Designing a nanobody against a DUF3459 domain-containing protein

The target was a DUF3459 domain-containing protein from Mediterraneibacter, possibly just one domain of it: MKSAKRERKYRKRLDTILNFYKKLIQLRKKLPVIANGTIRFLDEESEGVIGYVRELEGTKLVVLCNLCEEENKVVWQSEWDSYELLLGNYSDGKVDGTLRPYECKVMRSI

The starting design was a 117-residue nanobody: QVQLQESGGGLVQPGGSLRLSCAASGSTLGELFMGWYRQAPGKQREPVAISLFIILPLYAEPVKGRFTISRDNAQNKVYLQMNSLKPEDTAVYYCWLFNSSRKSRSWGQGTQVTVSS

A model of the two together, with the target as the first chain:
Amino acid sequence: MKSAKRERKYRKRLDTILNFYKKLIQLRKKLPVIANGTIRFLDEESEGVIGYVRELEGTKLVVLCNLCEEENKVVWQSEWDSYELLLGNYSDGKVDGTLRPYECKVMRSI
Amino acid sequence: QVQLQESGGGLVQPGGSLRLSCAASGSTLGELFMGWYRQAPGKQREPVAISLFIILPLYAEPVKGRFTISRDNAQNKVYLQMNSLKPEDTAVYYCWLFNSSRKSRSWGQGTQVTVSS
């Protein structure tokens, strides 16, 4: 992080991820699975992807975050095809295994 | 290149406490994604704690309520406070920091924690 321009670009993208997590914290007040669900971390092939599943009484919440400035793909599980997109930091997010630069998604089981 | 050095491991009785430290050096100032993994003999390395930002630490279920991750930016250190230790916490503990330039995690050498009476 050596130039002021590169630092400003990196900071903007971190702010996007931070704003996503602020919204997730607000959802915690409404969704018991976010507040009280157990956590299982996903074993992702890319070290630039953080993934975890929260579960409470049959409801599952899958959180996926791409920490990289490049596209990453997650190890997709077929049961997730039926999940609904609950929150994302891209306006056109989809329920699929593709994570665009710094993309974060929350998907919930039906 | 980011280099990470863990310290603070050791032998402790069940119910005891340890504080692990991870000293980071290199050019990754401003990285906010860090964590701790552990590996017990004969088992795969597993996540223990992840800090994506100071406002949202995540903990694996076996350590929730007993372990706390934190960071001292002035000293460029990451900590893991481990309380109410159990024999099943026995493992080599590794810290990591995500390096956005390399698009990968930088890992430390590990520090041994042994919980035994």
């Amino acid at each position: 992080m050596k130039s002021a321009k590169r630092e400003r670009k990196y900071r903007k993208r971190l702010d996007t991820i931070l704003n996503f997590y602020k919204k997730l914290i607000q959802l915690r007040k409404k969704l018991p699975v976010i507040a009280n669900g157990t956590i299982r971390f996903l074993d992702e092939e890319s070290e630039g992807v953080i993934g975890y599943v929260r579960e409470l009484e049959g409801t599952k919440l899958v959180v996926l975050c791409n920490l990289c400035e490049e596209e990453n793909k997650v190890v997709w599980q077929s049961e997730w095809d039926s999940y609904e997109l609950l929150l994302g930091n891209y306006s056109d997010g989809k329920v699929d295994g593709t994570l665009r630069p710094y993309e974060c998604k929350v998907m919930r089981s039906i | 290149q980011v280099q990470l050095q863990e310290s603070g491991g050791g032998l402790v009785q069940p119910g005891g406490s340890l504080r692990l430290s991870c000293a980071a050096s290199g050019s990754t100032l401003g990285e906010l994604f860090m964590g701790w993994y552990r590996q017990a003999p004969g088992k795969q390395r597993e996540p223990v704690a992840i800090s994506l930002f100071i406002i949202l630490p995540l903990y694996a279920e076996p350590v929730k309520g007993r372990f706390t991750i934190s960071r001292d930016n002035a000293q460029n250190k990451v900590y893991l406070q481990m309380n109410s230790l159990k024999p099943e916490d026995t493992a080599v503990y590794y810290c990591w920091l995500f390096n956005s330039s390399r698009k990968s995690r930088s890992w430390g050498q590990g520090t041994q924690v042994t919980v035994s009476s």

Residues are numbered sequentially along each chain, with no antibody numbering scheme. All structures and binding effects here were computed rather than measured.

The nanobody laid its hydrophobic CDR2 residues L52, F53, I55 and L56 against a helical surface formed by target I17, L18, Y21 and I25. Binder P47, I50, L58 and A60 gathered around target F41 on a strand. From CDR1, F33 reached target L14 and L67, while CDR3 met the target loops bearing E47, G48, L67 and C68. Each mutant was built on, and compared with, the best design so far, called the reference.

The first mutant evaluated was S104G/R105D, and it was predicted to be a far looser binder than the reference. In CDR3, R105 had lain against target E47 and hydrogen-bonded with it, while S104 had only grazed it. The mutant could not be placed reliably on the target, so its contacts are unknown. An aspartate facing a glutamate may have been repelled, and glycine may have loosened the loop.

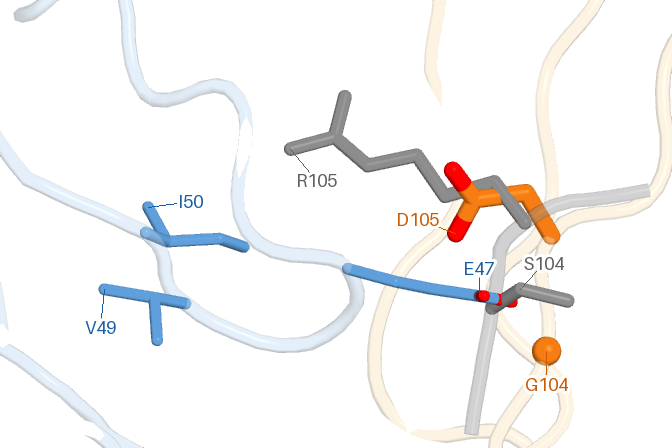
R105D and S104G near target E47, V49 and I50, with old side chains in gray, new ones in orange and target residues in blue. Only one of the repeated predictions is pictured each time, with dashes for its possible hydrogen bonds; the text counts only contacts that most of the models share.

The binder bearing F33L/L56F/F98H was predicted to stick about as well as the reference, which stayed in place. L33 kept target L67 and exchanged target L14 for I50, and F56 covered target Y21 and I25 as leucine had. H98 held target L67 but lost G48 and C68, and binder I55 left target L18. These losses were either cheap or offset.

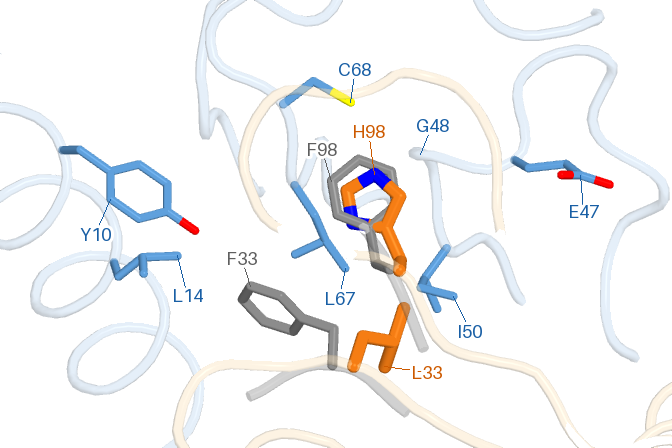
F98H and F33L with target L14, G48, I50, L67 and C68.

As modelled, F98W/S100F was a gain for binding, and it became the reference. The broader ring of W98 kept target G48, L67 and C68 and added E47. S100 had rested on target Y10, whereas F100 reached target L14, L67 and Y102, and binder L29 now met Y10. Larger aromatics in CDR3 probably buried more nonpolar surface, though the credit could not be divided between them.

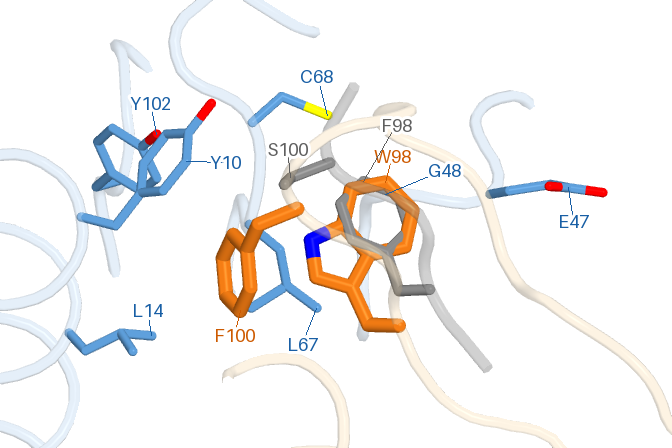
F98W and S100F among target Y10, L14, E47, G48, L67, C68 and Y102.

The F33Y/L58I/Y59T variant, set against this reference, was a weaker predicted binder. Y33 added target Y21 and I50 to the I17 and L67 that phenylalanine now touched. I58 kept target I39, F41 and Y52, and position 59 remained marginal. The framework gained hydrogen bonds, but binder L56 left target Y21 and R105 no longer lay against target E47. Burying a hydroxyl at 33 may have carried a cost.

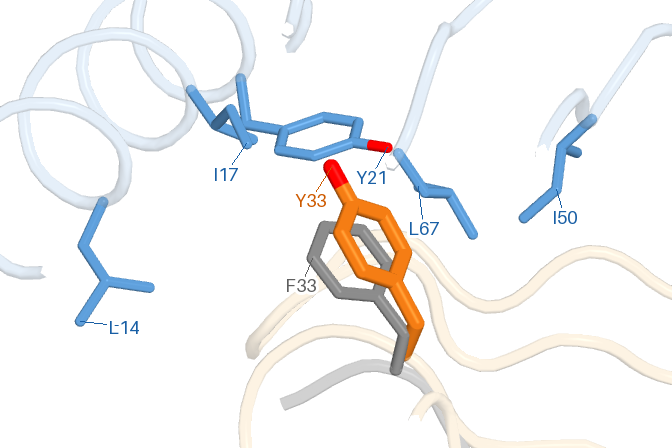
F33Y with target I17, Y21, I50 and L67.

Checked computationally, G30D/L32I/L52I looked like an upgrade, and all three mutations were carried forward. Binder I32 and I52 met the same partners as the leucines, target L14 and Y21 respectively, and D30 brushed target Y10, where glycine had made no steady contact. Binder F33 gained target Y21, and A60 gained target F41. The branched isoleucines may have subtly reseated the loops, but the contacts singled out no cause.

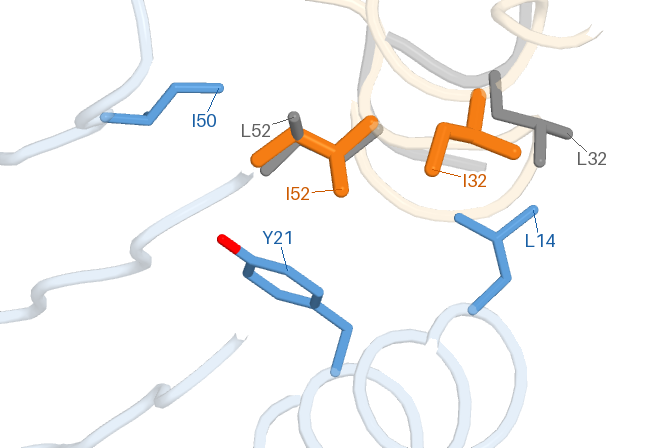
L52I and L32I with target L14, Y21 and I50.

Next came I55L/S101R, predicted to bind more loosely than the reference. In CDR3, R101 formed a salt bridge with target E7 and lay along Y10, where serine had had no steady partner. In CDR2, however, I55 had sat against target Y21 and I25, and L55 only skimmed I25. Leucine branches farther from the backbone than isoleucine and may have suited this helix less well.

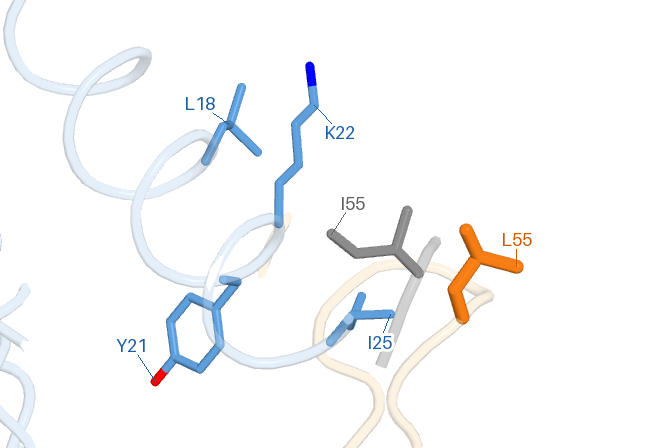
I55L beside target L18, Y21, K22 and I25.

The binder bearing T28I/I55L/S101R was expected to stick far worse than the reference. R101 again paired with target E7, L55 made only glancing contact along the helix, and binder F53 lost target I17. Only T28I separated this mutant from the previous one, pointing to an added cost at that CDR1 position. The contacts did not explain it, since neither residue there steadily touched the target.

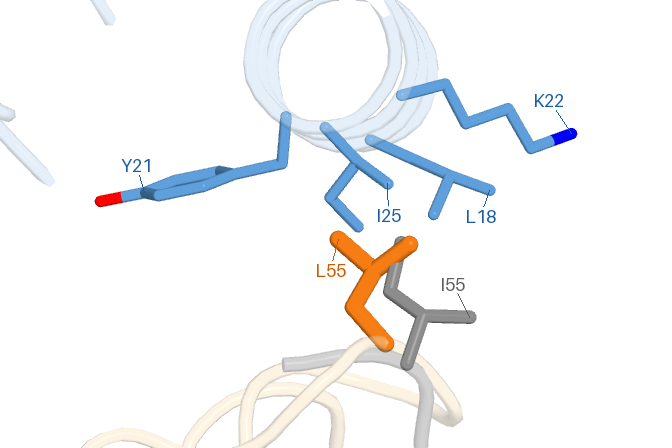
I55L in the T28I/I55L/S101R mutant, with target L18, Y21, K22 and I25.

By prediction, L29I/L56V/R105P was a large loss for binding. Position 29 had no steady contact before or after. The shorter V56 kept target I25 but lost Y21, while binder F53 and I55 lost target I17 and Y21 respectively. P105 still touched target E47 without the hydrogen bonds, and proline has neither a backbone NH nor a side-chain donor. Both CDR2 and CDR3 had given up contacts, and either could have mattered.

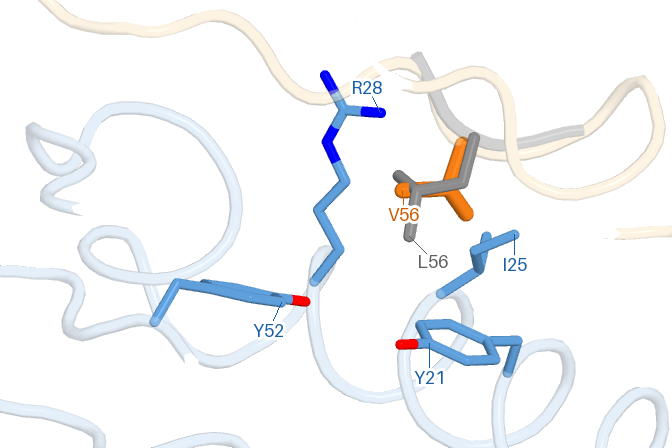
L56V with target Y21, I25, R28 and Y52.

The L29A/F53G/L56E variant was computed to be a much weaker binder than the reference. A29 stayed clear of the target, and glycine removed the ring that had covered target I17 and L18. E56 traded target Y21 and I25 for a salt bridge with target R28. An exposed charge pair was probably poor compensation for so much hydrophobic burial.

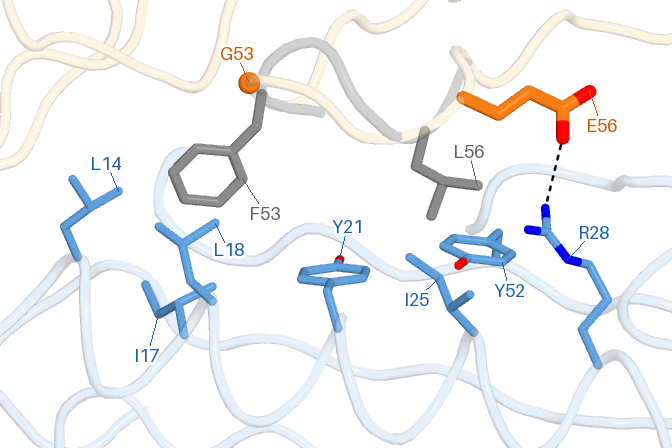
L56E and F53G with target I17, L18, Y21, I25 and R28.

In the model, F33L/K103L looked like a downgrade. L33 retained target I50 and L67 but no longer reached I17 and Y21. In CDR3, L103 gave up the lysine's salt bridges to target E69 and E70 and hardly engaged the target. F33L had been tolerated in an earlier combination, so any cost here may have reflected the wider contacts that F33 had since acquired.

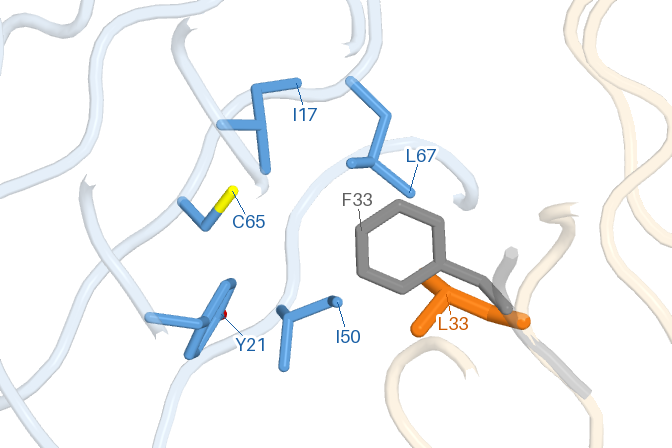
F33L with target I17, Y21, I50 and L67.

When F33I/I52T/F53Y was evaluated, the predicted result was a far looser binder. I33 kept only target L67, the smaller, polar T52 lost target Y21, and Y53 held target L18 but not I17. Binder I54 moved onto target L18 and Y21, while L56 shifted from target Y21 and I25 to R28. Thinning the hydrophobic cluster apparently let CDR2 slip along the helix.

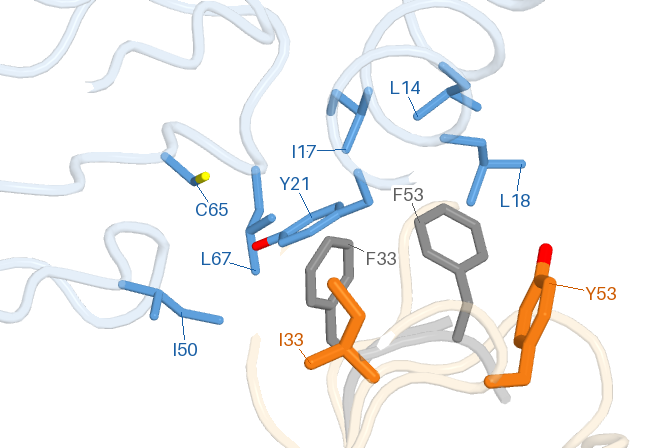
F33I and F53Y with target I17, L18, Y21, I50 and L67.

The binder bearing F53R/I55V/Y59N was modelled as sticking far worse than the reference. Neither R53 nor V55 kept a steady contact, vacating their places on target I17, L18, Y21 and I25. N59 stayed as peripheral to target I39 and F41 as tyrosine had been, and the framework hydrogen bonds rearranged. Arginine was probably too polar for the helical patch, and valine too short.

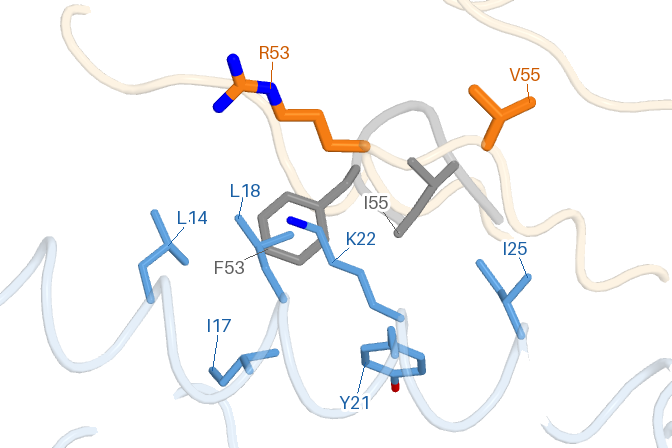
I55V and F53R with target I17, L18, Y21 and I25.

On the computed evidence, F53S/S101R was a loss for binding. R101 again engaged target E7 and Y10, but S53 left target I17 and scarcely reached L18, and binder I55 lost target Y21. The new salt bridge apparently could not make up for removing a ring from the hydrophobic surface.

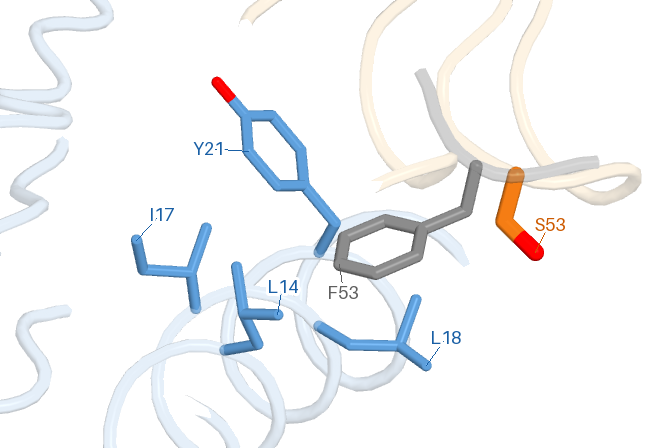
F53S with target L14, I17, L18 and Y21.

Set against the reference, F53W/W98G/F100Y was a much weaker predicted binder. W53 kept target L18 but lost I17, and G98 abandoned target E47, G48, L67 and C68. Y100 exchanged its contacts with target Y10, L14 and L67 for a backbone hydrogen bond to target Y102. Binder I55 and L56 also lost helix contacts. Removing the tryptophan at 98 plausibly left a gap, though all three positions were disturbed.

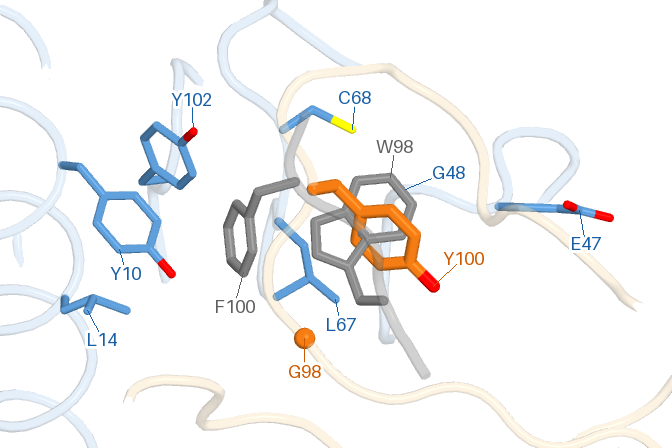
F100Y and W98G with target Y10, L14, E47, G48, L67, C68 and Y102.

Checked computationally, L29F/F53I/L56M looked like a large downgrade. F29 found no steady partner, I53 kept target L18 without I17, and M56 held target I25 but swapped Y21 for L24. All three side chains were still nonpolar, suggesting that shape mattered as well as hydrophobicity.

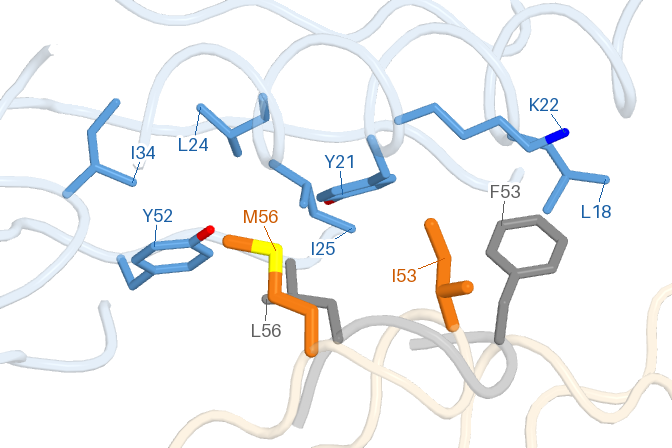
F53I and L56M with target L18, Y21, L24 and I25.

The mutant I32L/I50L/F100Y was predicted to bind about as tightly as the reference and did not replace it. Binder L32 and L50 preserved the contacts with target L14 and F41 respectively. Y100 kept target Y10 but lost L14 and L67, and binder I55 lost target Y21. The contacts did not explain why this cost so little, but tyrosine at 100 was evidently tolerable in this company.

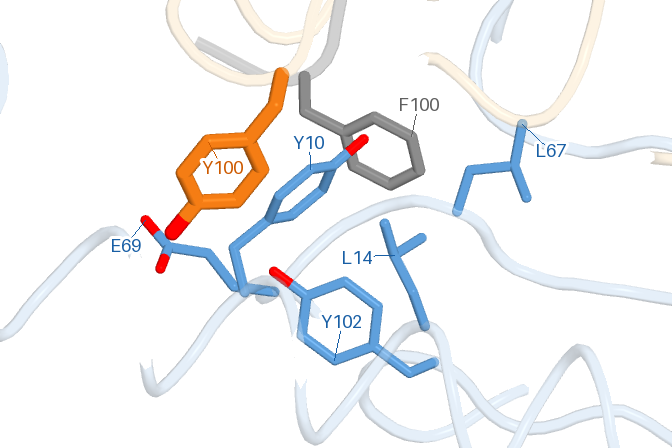
F100Y with target Y10, L14, L67 and Y102.

The binder bearing L29E/F33Y/L58V was expected to stick far worse than the reference. E29, replacing a leucine with no steady contact, brought a negative charge close to target E7. Y33 hydrogen-bonded to target Y21 but lost I17, V58 kept target I39, F41 and Y52, and binder D30 settled on target Y10. Repulsion was a plausible contributor, although both mutants combining F33Y with a change at 58 had lost ground.

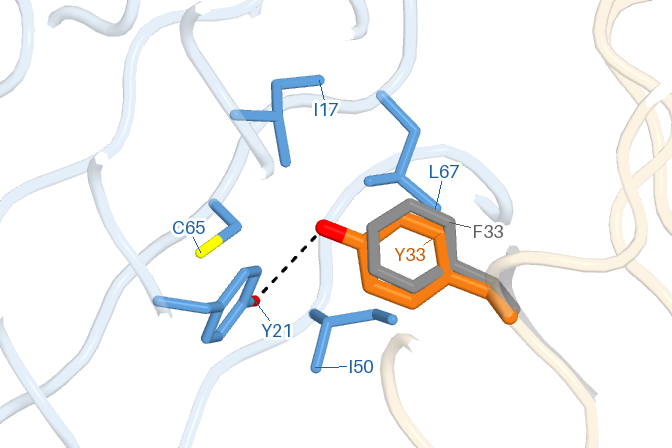
F33Y in the L29E/F33Y/L58V mutant, with target I17, Y21, I50 and L67.

As modelled, F33L/I55L/W98V was a large loss for binding. L33 retained only target L67, V98 merely grazed that residue, and binder R105 lost its backbone hydrogen bond to target E47. This time L55 kept target Y21 and I25, so suspicion fell mainly on removing two rings that had flanked target L67.

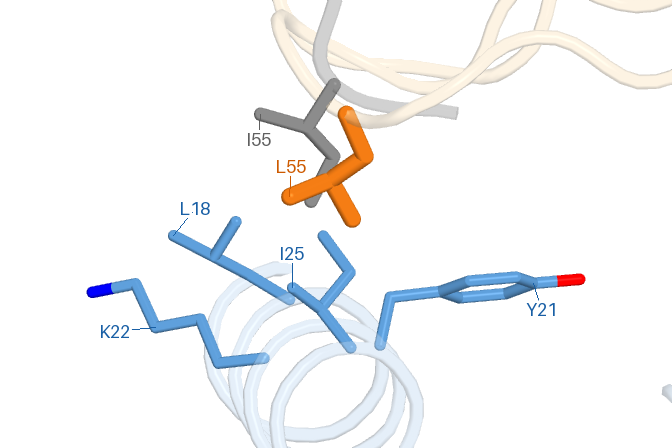
I55L in the F33L/I55L/W98V mutant, with target L18, Y21, K22 and I25.

The P57S/S101R/K103S variant was a stronger predicted binder and became the reference. Position 57 in CDR2 had no steady contact either way. R101 again bridged to target E7 and lay along Y10, now with the hydrophobic CDR2 contacts intact. S103 surrendered the salt bridges to target E69 and E70, and binder R105 lost its backbone hydrogen bond to target E47. The arginine may have helped once freed from changes at 53 or 55, but it was never tested alone.

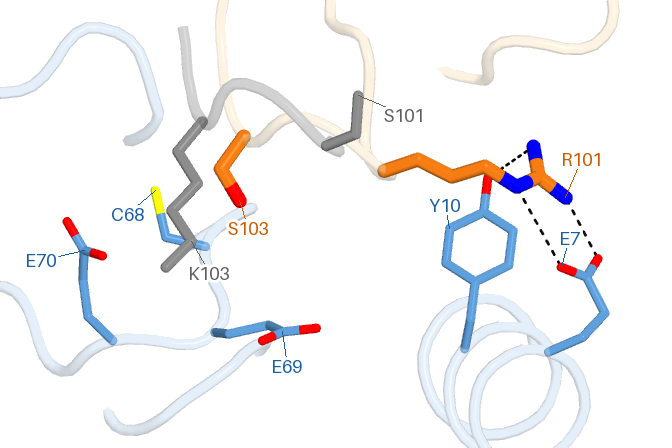
K103S and S101R with target E7, Y10, C68, E69 and E70.

That mutant was the best design overall, with a confidently modelled interface and far better predicted binding than the start. It carried G30D/L32I/L52I/P57S/F98W/S100F/S101R/K103S, giving the sequence: QVQLQESGGGLVQPGGSLRLSCAASGSTLDEIFMGWYRQAPGKQREPVAISIFIILSLYAEPVKGRFTISRDNAQNKVYLQMNSLKPEDTAVYYCWLWNFRRSSRSWGQGTQVTVSS

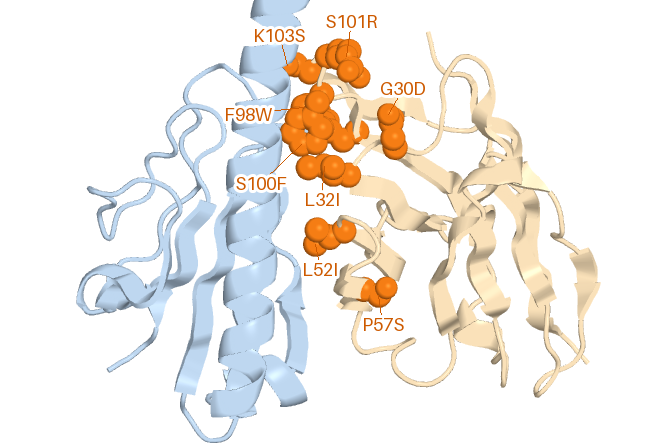
The whole final complex, with the target in pale blue, the binder in pale orange and side chains that differ from the start as orange spheres.

For this target, the predictions favored well-fitted hydrophobic side chains across the helical surface and around target L67, with the caution that mutations always came in groups. On the binder, that meant phenylalanine at 33 linking target I17, Y21 and L67, phenylalanine at 53 over target I17 and L18, and I52, I55 and L56 against target Y21 and I25. In CDR3, they favored tryptophan at 98 by target G48, L67 and C68, and an aromatic at 100 by target Y10 and L14. Binder positions 32 and 50 accepted leucine or isoleucine, while L58 covered target I39, F41 and Y52.

At the edges, the favored design had arginines at binder 101 and 105 facing target E7 and E47, and did without lysine at 103. The predictions argued against replacing binder F53, shrinking 55 or 56, putting small residues at 98, placing acids near target E7 or E47, and trading hydrophobic contact for a salt bridge.